# Designing an antibody against ribosome hibernation promoting factor

The target is ribosome hibernation promoting factor: MQITIRGHHLSITPAIEENIRDRFTQMTKHIDQVNSMQVKLSKDHQLDKRSKKGSANHIAEAIVRLPGIELFAQASADDMYNAITKLTDKLKRQLDKHRKMQLDYQPMEILAT

The starting antibody Fv, numbered sequentially along each chain: VH: EVQLQQSGAELVKPGASVKLSCTASGFDLTNYLIHWVKQRPEKGLEWIGRINPDDDDTKYDPKFQDKATITADTSSNTAYLQLSSLTSEDTAVYYCAGSRFFMYGYWGQGTTLTVSS VL: DIQMTQSPASLSASVGETVTITCRASGNIDGWLAWYQQKQGKSPQLLVYNANELEDGVPSRFSGSGSGTQYSLKINSLQPEDFGSYYCQHEDSGVLTFGGGTKLEIK

The two are predicted to dock like this:
Amino acid sequence: MQITIRGHHLSITPAIEENIRDRFTQMTKHIDQVNSMQVKLSKDHQLDKRSKKGSANHIAEAIVRLPGIELFAQASADDMYNAITKLTDKLKRQLDKHRKMQLDYQPMEILAT
Amino acid sequence: EVQLQQSGAELVKPGASVKLSCTASGFDLTNYLIHWVKQRPEKGLEWIGRINPDDDDTKYDPKFQDKATITADTSSNTAYLQLSSLTSEDTAVYYCAGSRFFMYGYWGQGTTLTVSS
Amino acid sequence: DIQMTQSPASLSASVGETVTITCRASGNIDGWLAWYQQKQGKSPQLLVYNANELEDGVPSRFSGSGSGTQYSLKINSLQPEDFGSYYCQHEDSGVLTFGGGTKLEIK
Repeated sequence: MQITIRGHHLSITPAIEENIRDRFTQMTKHIDQVNSMQVKLSKDHQLDKRSKKGSANHIAEAIVRLPGIELFAQASADDMYNAITKLTDKLKRQLDKHRKMQLDYQPMEILAT
Repeated sequence: EVQLQQSGAELVKPGASVKLSCTASGFDLTNYLIHWVKQRPEKGLEWIGRINPDDDDTKYDPKFQDKATITADTSSNTAYLQLSSLTSEDTAVYYCAGSRFFMYGYWGQGTTLTVSS
Repeated sequence: DIQMTQSPASLSASVGETVTITCRASGNIDGWLAWYQQKQGKSPQLLVYNANELEDGVPSRFSGSGSGTQYSLKINSLQPEDFGSYYCQHEDSGVLTFGGGTKLEIK
């Protein structure tokens, strides 16, 4: 499984990289084929702390490529680990919808008892 | 098919307000940042601002902070741009655009706004 | 605040020529730059992202390059469909900044 990670206004530390790889592996453990995954992490440099925007200054984005489909999500939070958690939750909901649609269209084999 | 479908052309008088819409089909609006961009003839592209429809967080270019209000309605999968106190300088084409991983590859068709007496 | 200075503002060229459009940032943008093409009466279309990566379906005669504050879009062997306007765009944490644009016209 290929995961590419790029940072904007932050260094991708070994701890962040491991967190991403662990979460994305768990997120896709029930998917037969994942072609690629790309992740962008960025930090908004706050100039004004009077607004709600200043408290959610870590942004995580990802594309997950499956055969014939691309899934995209983004999330923001007050720290990068929380942003990554929100991101993977959003992507997992999309992956689960995709799996459900595939199962609904598959011919059923009936097992008589 | 992924699309951003914008509302039709508007002709309005100076001093009025207008609300433009941008409806997503084929995808969930809450997974994208939605931007609004103004284009006057010979002026190029101007970023107005953006919304994260998941939490309604907004950012605006300072030039538009007192002119524009960006909102989203997740139940209708639609983002909105409201422009107030219209003048002839607000006559332009307005685009919505959705971010897709380092890219803004989903653009609406544009809405022409004409402010004239 | 980063400002994008794009040049030239207009350019006349013939089919088959090679042209280069440049974009200068007021500070280091570390390759967080995109290029767009806009044909008259149409929405902008992404050509290049991350300074040098081509969007899927964009012809290989387009190429982006640059680093730091200086970036370029090169179009090899111009085709009739390449005439129109071109914009550079910087993105920083969901905030966009566009260059002033370059109008590419048939000579």

Every structure and binding outcome here is a prediction, with no laboratory measurement behind it.

## 1. What does VH Y32R do?

Result: The swap is predicted to boost binding, and this design becomes the current lead.

In CDR-H1, the tyrosine rests against target F72. Arginine keeps that contact, plausibly because its long side chain can lie along an aromatic ring. Next door, VH N31 gains a backbone-to-backbone hydrogen bond with target Q74, so the benefit may come from how the loop settles against this strand.

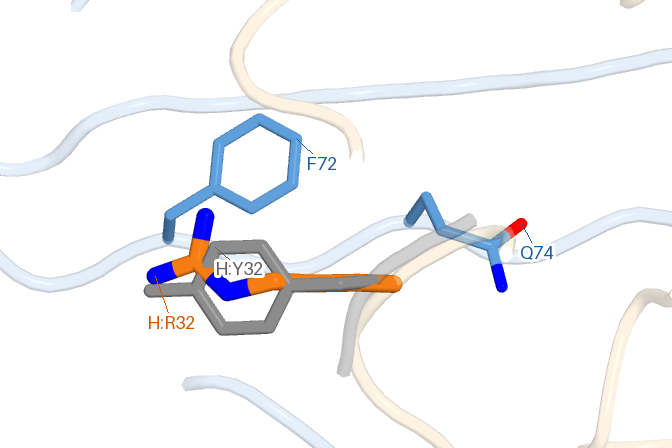
VH Y32R near target F72 and Q74, with the old side chain gray, the new one orange and target residues blue. Only one of the repeated predictions is pictured each time, with dashes for its possible hydrogen bonds; the description keeps to bonds found in a majority of the models.

## 2. How does VH N31Q + D54W fare?

Result: This design is expected to be a much weaker binder than the current lead.

Before the swaps, VH N31 touches target A73 and bonds to the Q74 backbone, while VH D54 in CDR-H2 forms salt bridges with target K86 and K90. Tryptophan removes that negative charge and adds bulk. The variant has no reliable modelled placement, so its contacts cannot be read.

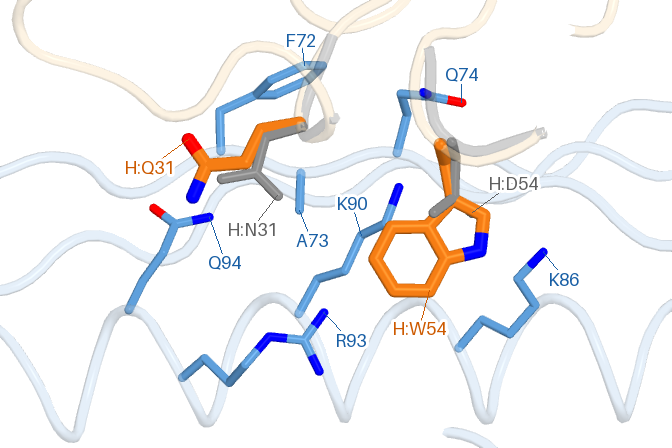
VH N31Q + D54W laid onto the earlier pose, near target A73, Q74, K86 and K90.

## 3. What about VH N31Y + F101P + F102I?

Result: The combination is predicted to diminish binding.

In CDR-H3, F101 spreads across target Q38, V39, K40, E61, I63 and F72, and F102 leans on K40. Proline makes no lasting contact, and isoleucine only grazes Q38. The antibody shifts, with VH Y31 now against target L71, Q94 and K97. Losing the CDR-H3 rings is a likely cost, though no swap is isolated.

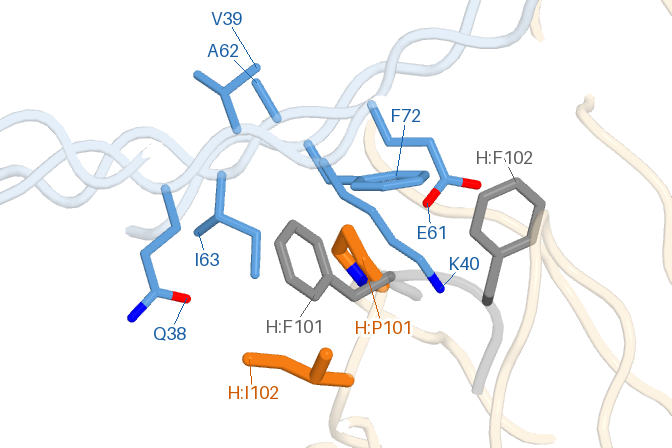
VH F101P + F102I beside target Q38, K40, E61, I63 and F72.

## 4. What happens with VH D54S + S99I + VL D92R?

Result: Together, these swaps are expected to hurt badly.

Serine at VH 54 gives up the lysine salt bridges, and isoleucine at VH 99 loses the light touch on target E61 and F72. In CDR-L3, D92 hydrogen-bonds to target H9 and H45, whereas arginine merely rests against H9. The pose moves, and VH N31 loses its bond to target Q74. Removing either aspartate could contribute.

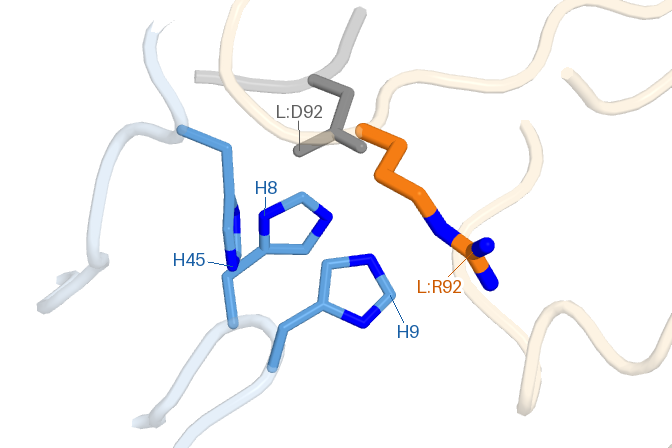
VL D92R with target H8, H9 and H45.

## 5. How does VH D55T + K59W + VL W32T compare?

Result: It is a far poorer predicted binder.

VH D55 loses its hydrogen bond to target S76. VH K59 trades a salt bridge with target D44 for tryptophan packing against D44 and Q46. In CDR-L1, W32 covers target R6, H8 and K40, a surface that suits a broad ring, while threonine just brushes H8. A new salt bridge from VH R50 to target D44 apparently cannot make up the difference.

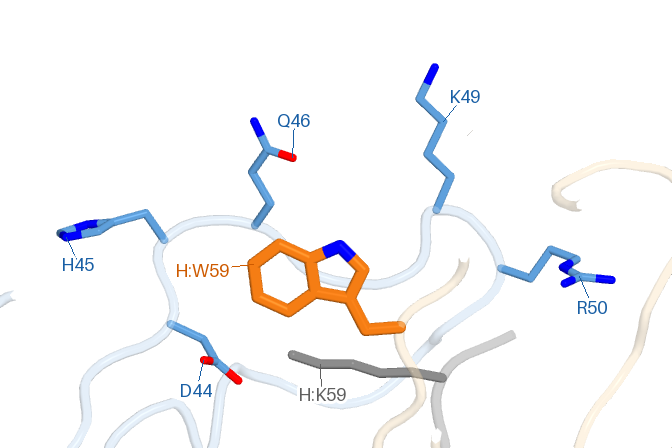
VH K59W near target D44, H45 and Q46.

## 6. What does VH F102Y + G105A change?

Result: The pair is predicted to be advantageous and is carried forward in the current lead.

Tyrosine keeps the ring against target K40 and adds a hydroxyl, which may suit these polar surroundings. VH 105 has no persistent target contact as either residue, though alanine could stiffen CDR-H3. Elsewhere, VH K59 gains contact with target D48 and VH D55 loses its bond to S76. Neither swap can take the credit alone.

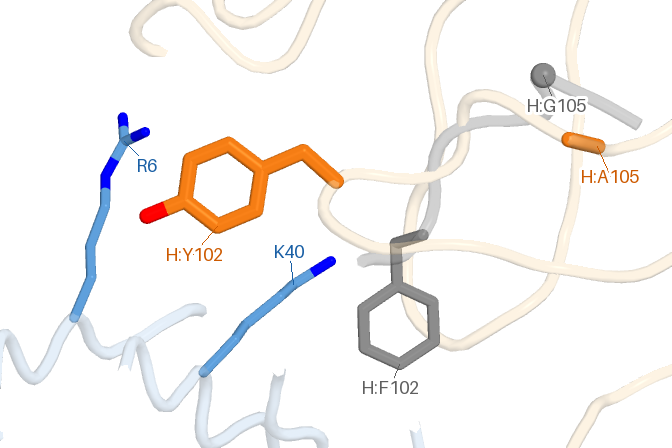
VH F102Y + G105A near target R6 and K40, with the old binder laid onto the new pose.

## 7. Does VH L33I make a difference?

Result: The swap is predicted to be tolerated, with no clear gain, so the current lead stays.

Leucine in CDR-H1 sits against target Q74. Isoleucine, the same size but branched closer to the backbone, only skims Q74 and I59. VH N31 regains contact with target A73 and VH D55 with S76, perhaps offsetting the looser fit.

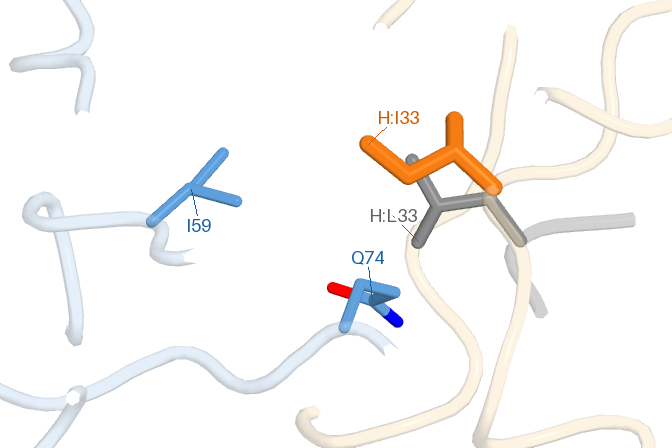
VH L33I beside target I59 and Q74.

## 8. And VL G94S?

Result: Predicted binding is essentially unchanged, and the swap is not kept.

Glycine at this CDR-L3 position has no stable contact with the target. Serine just reaches target D44 but forms no hydrogen bond, so proximity alone seems to add little.

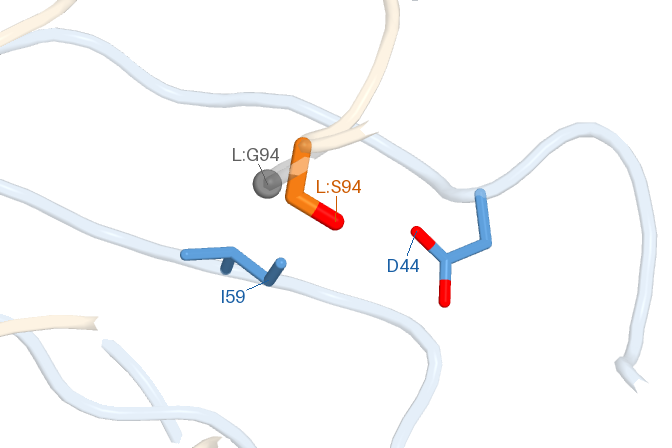
VL G94S near target D44 and I59.

## 9. What does VH L33V do?

Result: This swap is expected to hurt.

Valine is a carbon shorter than leucine and makes only glancing contact with target Q74. Isoleucine also loosens that contact at no predicted cost, so the difference may lie in side-chain volume or in the lack of compensating contacts nearby.

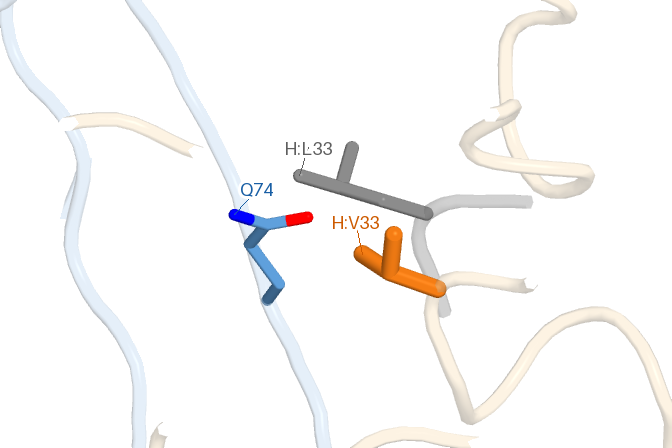
VH L33V next to target Q74.

## 10. How does VL S93P + G94S + L96V fare?

Result: This design is expected to be a stronger binder and takes over as the current lead.

VL S93 lies against target D44. Proline instead lightly touches H8, S42 and I59, and VL S94 now hydrogen-bonds to D44. VL 96 stays clear of the target before and after. Since G94S alone is neutral, its neighbors may shape CDR-L3 to aim the hydroxyl. VH N52 and D55 also gain bonds to target S76, while the salt bridge from VH R100 to target E70 disappears.

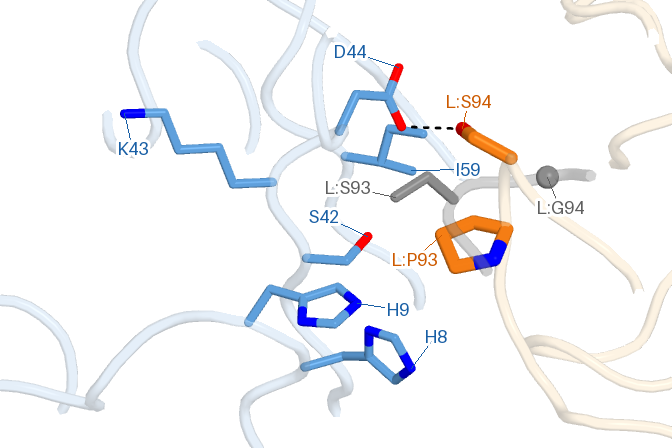
VL S93P + G94S with target H8, S42, D44 and I59.

## 11. What about VH D56G + VL V95P?

Result: The design is a poorer predicted binder than the current lead.

VH 56 makes no regular target contact either way, and proline removes the faint contact of VL V95 with target L47. VH Y102 even gains a hydrogen bond to target S42. The contacts explain little here, though both glycine and proline can alter a loop's shape.

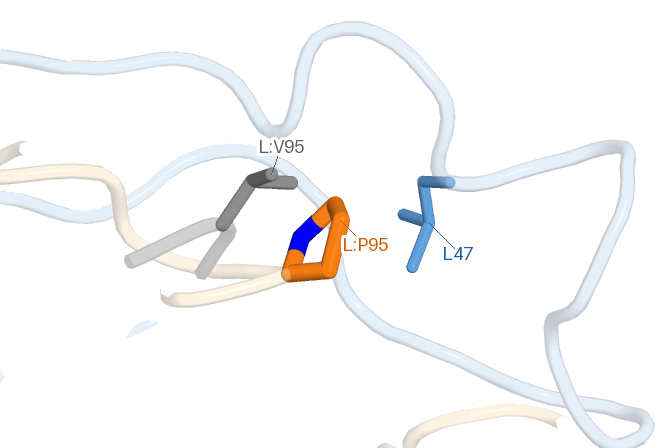
VL V95P near target L47.

## 12. What happens with VH D54V?

Result: On its own, this swap is predicted to be severely damaging.

Valine still touches target K90 but cannot form the aspartate's salt bridge. VH T30 also loses its backbone hydrogen bonds to target Q74 and K90. The charge pair seems to hold CDR-H1 in position too, which fits the large predicted losses in designs 2 and 4, where D54 is also replaced.

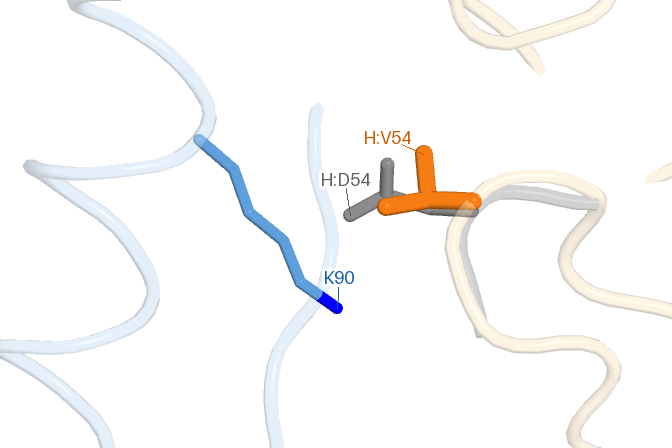
VH D54V and target K90, with the old binder laid onto the new pose.

## 13. How does VH R32S + R50N + N52D compare?

Result: The trio is predicted to diminish binding sharply.

Serine at VH 32 keeps only a trace of the contact with target F72, and asparagine at VH 50 drops the salt bridge to target D44. VH N52 hydrogen-bonds to target Q74 and S76, but aspartate pairs with K86 and K90 instead. The pose shifts and VH D54 loses its own bridge to K90, so the added charge appears to displace an existing partner.

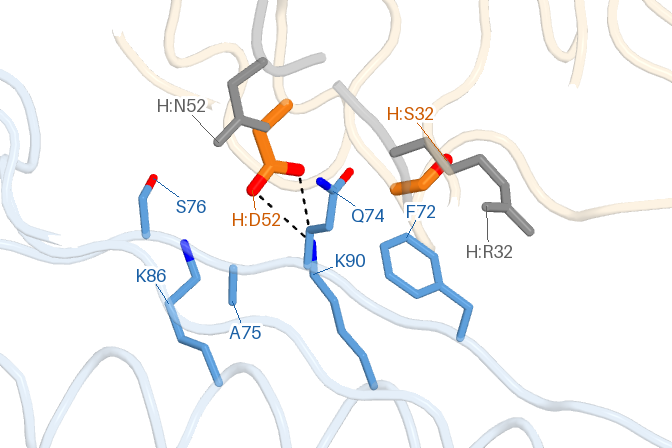
VH N52D + R32S near target F72, Q74, S76, K86 and K90.

## 14. What does VH K59N + F101W + VL W32Y change?

Result: This design is expected to be a considerably weaker binder.

Asparagine at VH 59 exchanges the salt bridge with target D44 for a hydrogen bond to S51. Tryptophan at VH 101 keeps target Q38, K40 and I63 but loses E61, A62 and F72. Tyrosine at VL 32 bonds to the target G7 backbone while letting go of R6. The antibody moves, suggesting that aromatic rings may not be interchangeable here, although the lost charge could also be responsible.

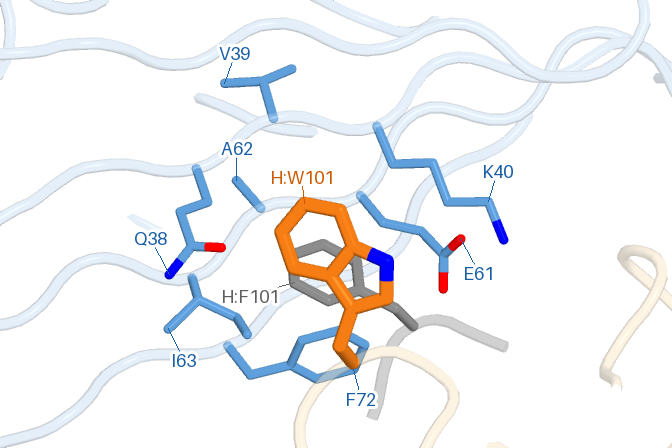
VH F101W with target Q38, K40, E61, I63 and F72.

## 15. What about VH R50S?

Result: The swap is expected to hurt substantially.

This CDR-H2 arginine forms a salt bridge with target D44, and short, neutral serine no longer engages the target. VH Y60 also loses contact with the target's own R50, and VH T30 loses its bond to target Q74. VH K59 evidently cannot stand in for the arginine, whose removal may also explain part of design 13.

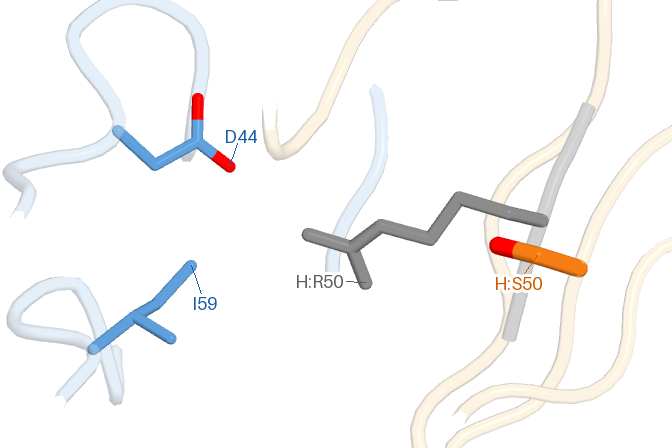
VH R50S near target D44 and I59.

## 16. How does VH L33H + D55E + Y102R fare?

Result: It is a much poorer predicted binder.

Histidine at VH 33 adds a hydrogen bond to target Q74. Glutamate at VH 55 trades the bond to target S76 for a salt bridge with K86. Arginine at VH 102 pairs with target E61 but abandons the tyrosine's packing against H8 and K40. New polar contacts carry a cost in displaced water and may not repay the lost ring, though the cause is not isolated.

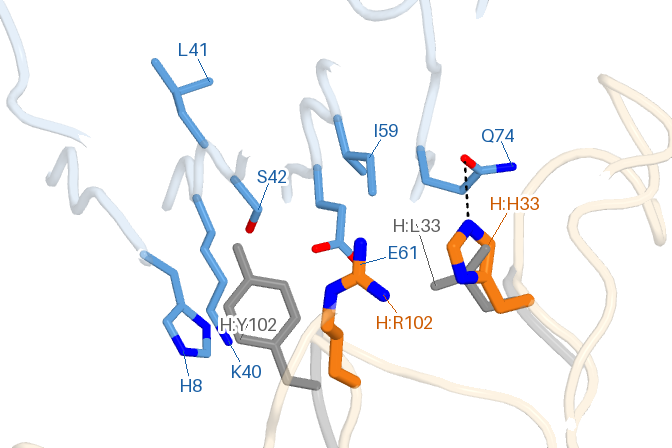
VH Y102R + L33H with target H8, K40, E61 and Q74.

## 17. What does VH N31T do?

Result: The swap is predicted to diminish binding.

Asparagine sits against target A73, with its backbone bonded to Q74. Threonine loses both and only brushes L71, F72 and Q94. The pose shifts, taking VH R32 off target F72 and breaking the backbone bonds of VH T30. Asparagine may support a loop shape that pairs with the target strand, consistent with the glutamine and tyrosine designs also faring worse.

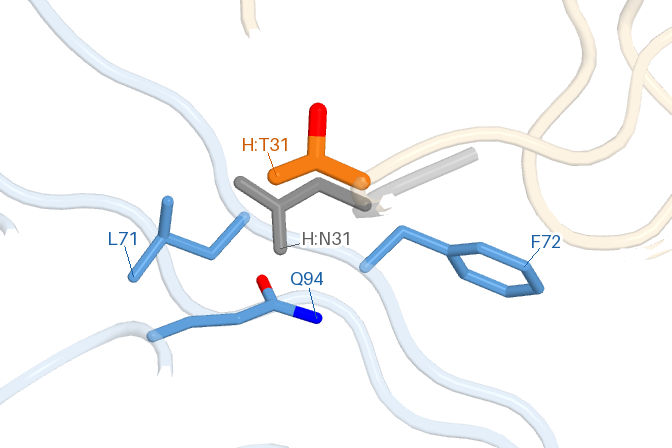
VH N31T near target L71, F72 and Q94, with the old binder laid onto the new pose.

## 18. What happens with VL N52D + V95P?

Result: This pair is predicted to be damaging, leaving the current lead in place.

VL 52, in CDR-L2, has no consistent target contact before or after. Proline at VL 95 again removes the slight contact with target L47. Its presence in design 11 makes it a suspect, but it is never tested alone and the contacts offer little explanation.

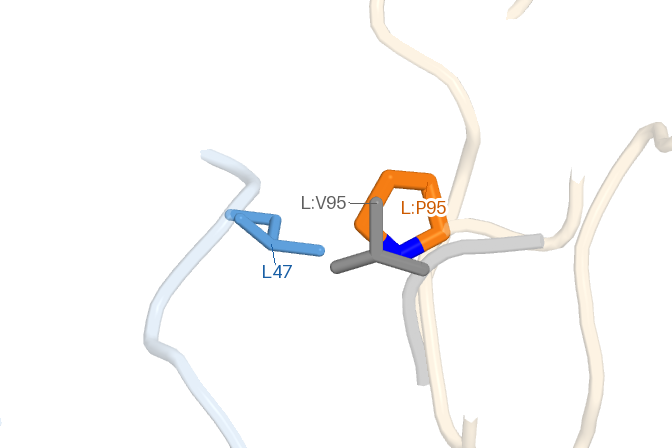
VL V95P beside target L47.

## What does this target want from a binder?

Design 10 is the best overall, carrying VH Y32R + F102Y + G105A and VL S93P + G94S + L96V. It has a confidently modelled interface and is expected to be a far stronger binder than the starting antibody.

Its sequence: VH: EVQLQQSGAELVKPGASVKLSCTASGFDLTNRLIHWVKQRPEKGLEWIGRINPDDDDTKYDPKFQDKATITADTSSNTAYLQLSSLTSEDTAVYYCAGSRFYMYAYWGQGTTLTVSS VL: DIQMTQSPASLSASVGETVTITCRASGNIDGWLAWYQQKQGKSPQLLVYNANELEDGVPSRFSGSGSGTQYSLKINSLQPEDFGSYYCQHEDPSVVTFGGGTKLEIK

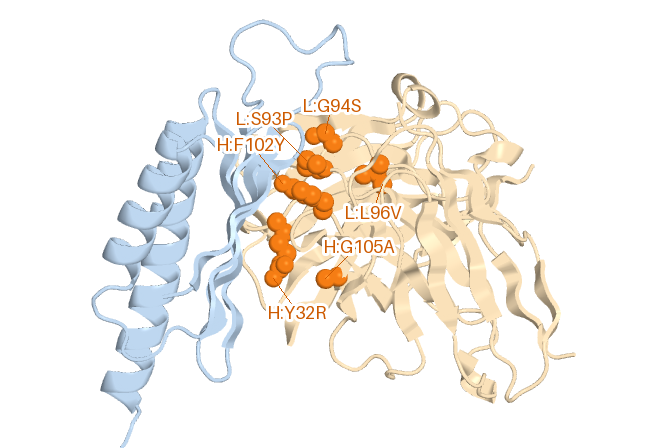
The final complex, with the target pale blue, the binder pale orange and side chains that differ from the start as orange spheres.

The predictions most clearly favor matched charges in CDR-H2: aspartate at VH 54 for target K90, and arginine at VH 50 for target D44. VH K59 and VL S94 also engage D44, while VH N52 and D55 hydrogen-bond to target S76.

In CDR-H1, they favor asparagine at VH 31 for backbone pairing with target Q74, arginine at VH 32 against target F72, and leucine or isoleucine at VH 33.

Around target K40, the favored designs keep aromatic rings at VH F101, VH Y102 and VL W32, with VL D92 bonding to target H9 nearby. The evidence for these comes from combined swaps and is less direct.

The predictions argue against removing the charge at VH 50 or 54, replacing VH N31, or shrinking VH L33 to valine. More tentatively, they disfavor proline at VL 95 and giving up ring packing for new polar contacts.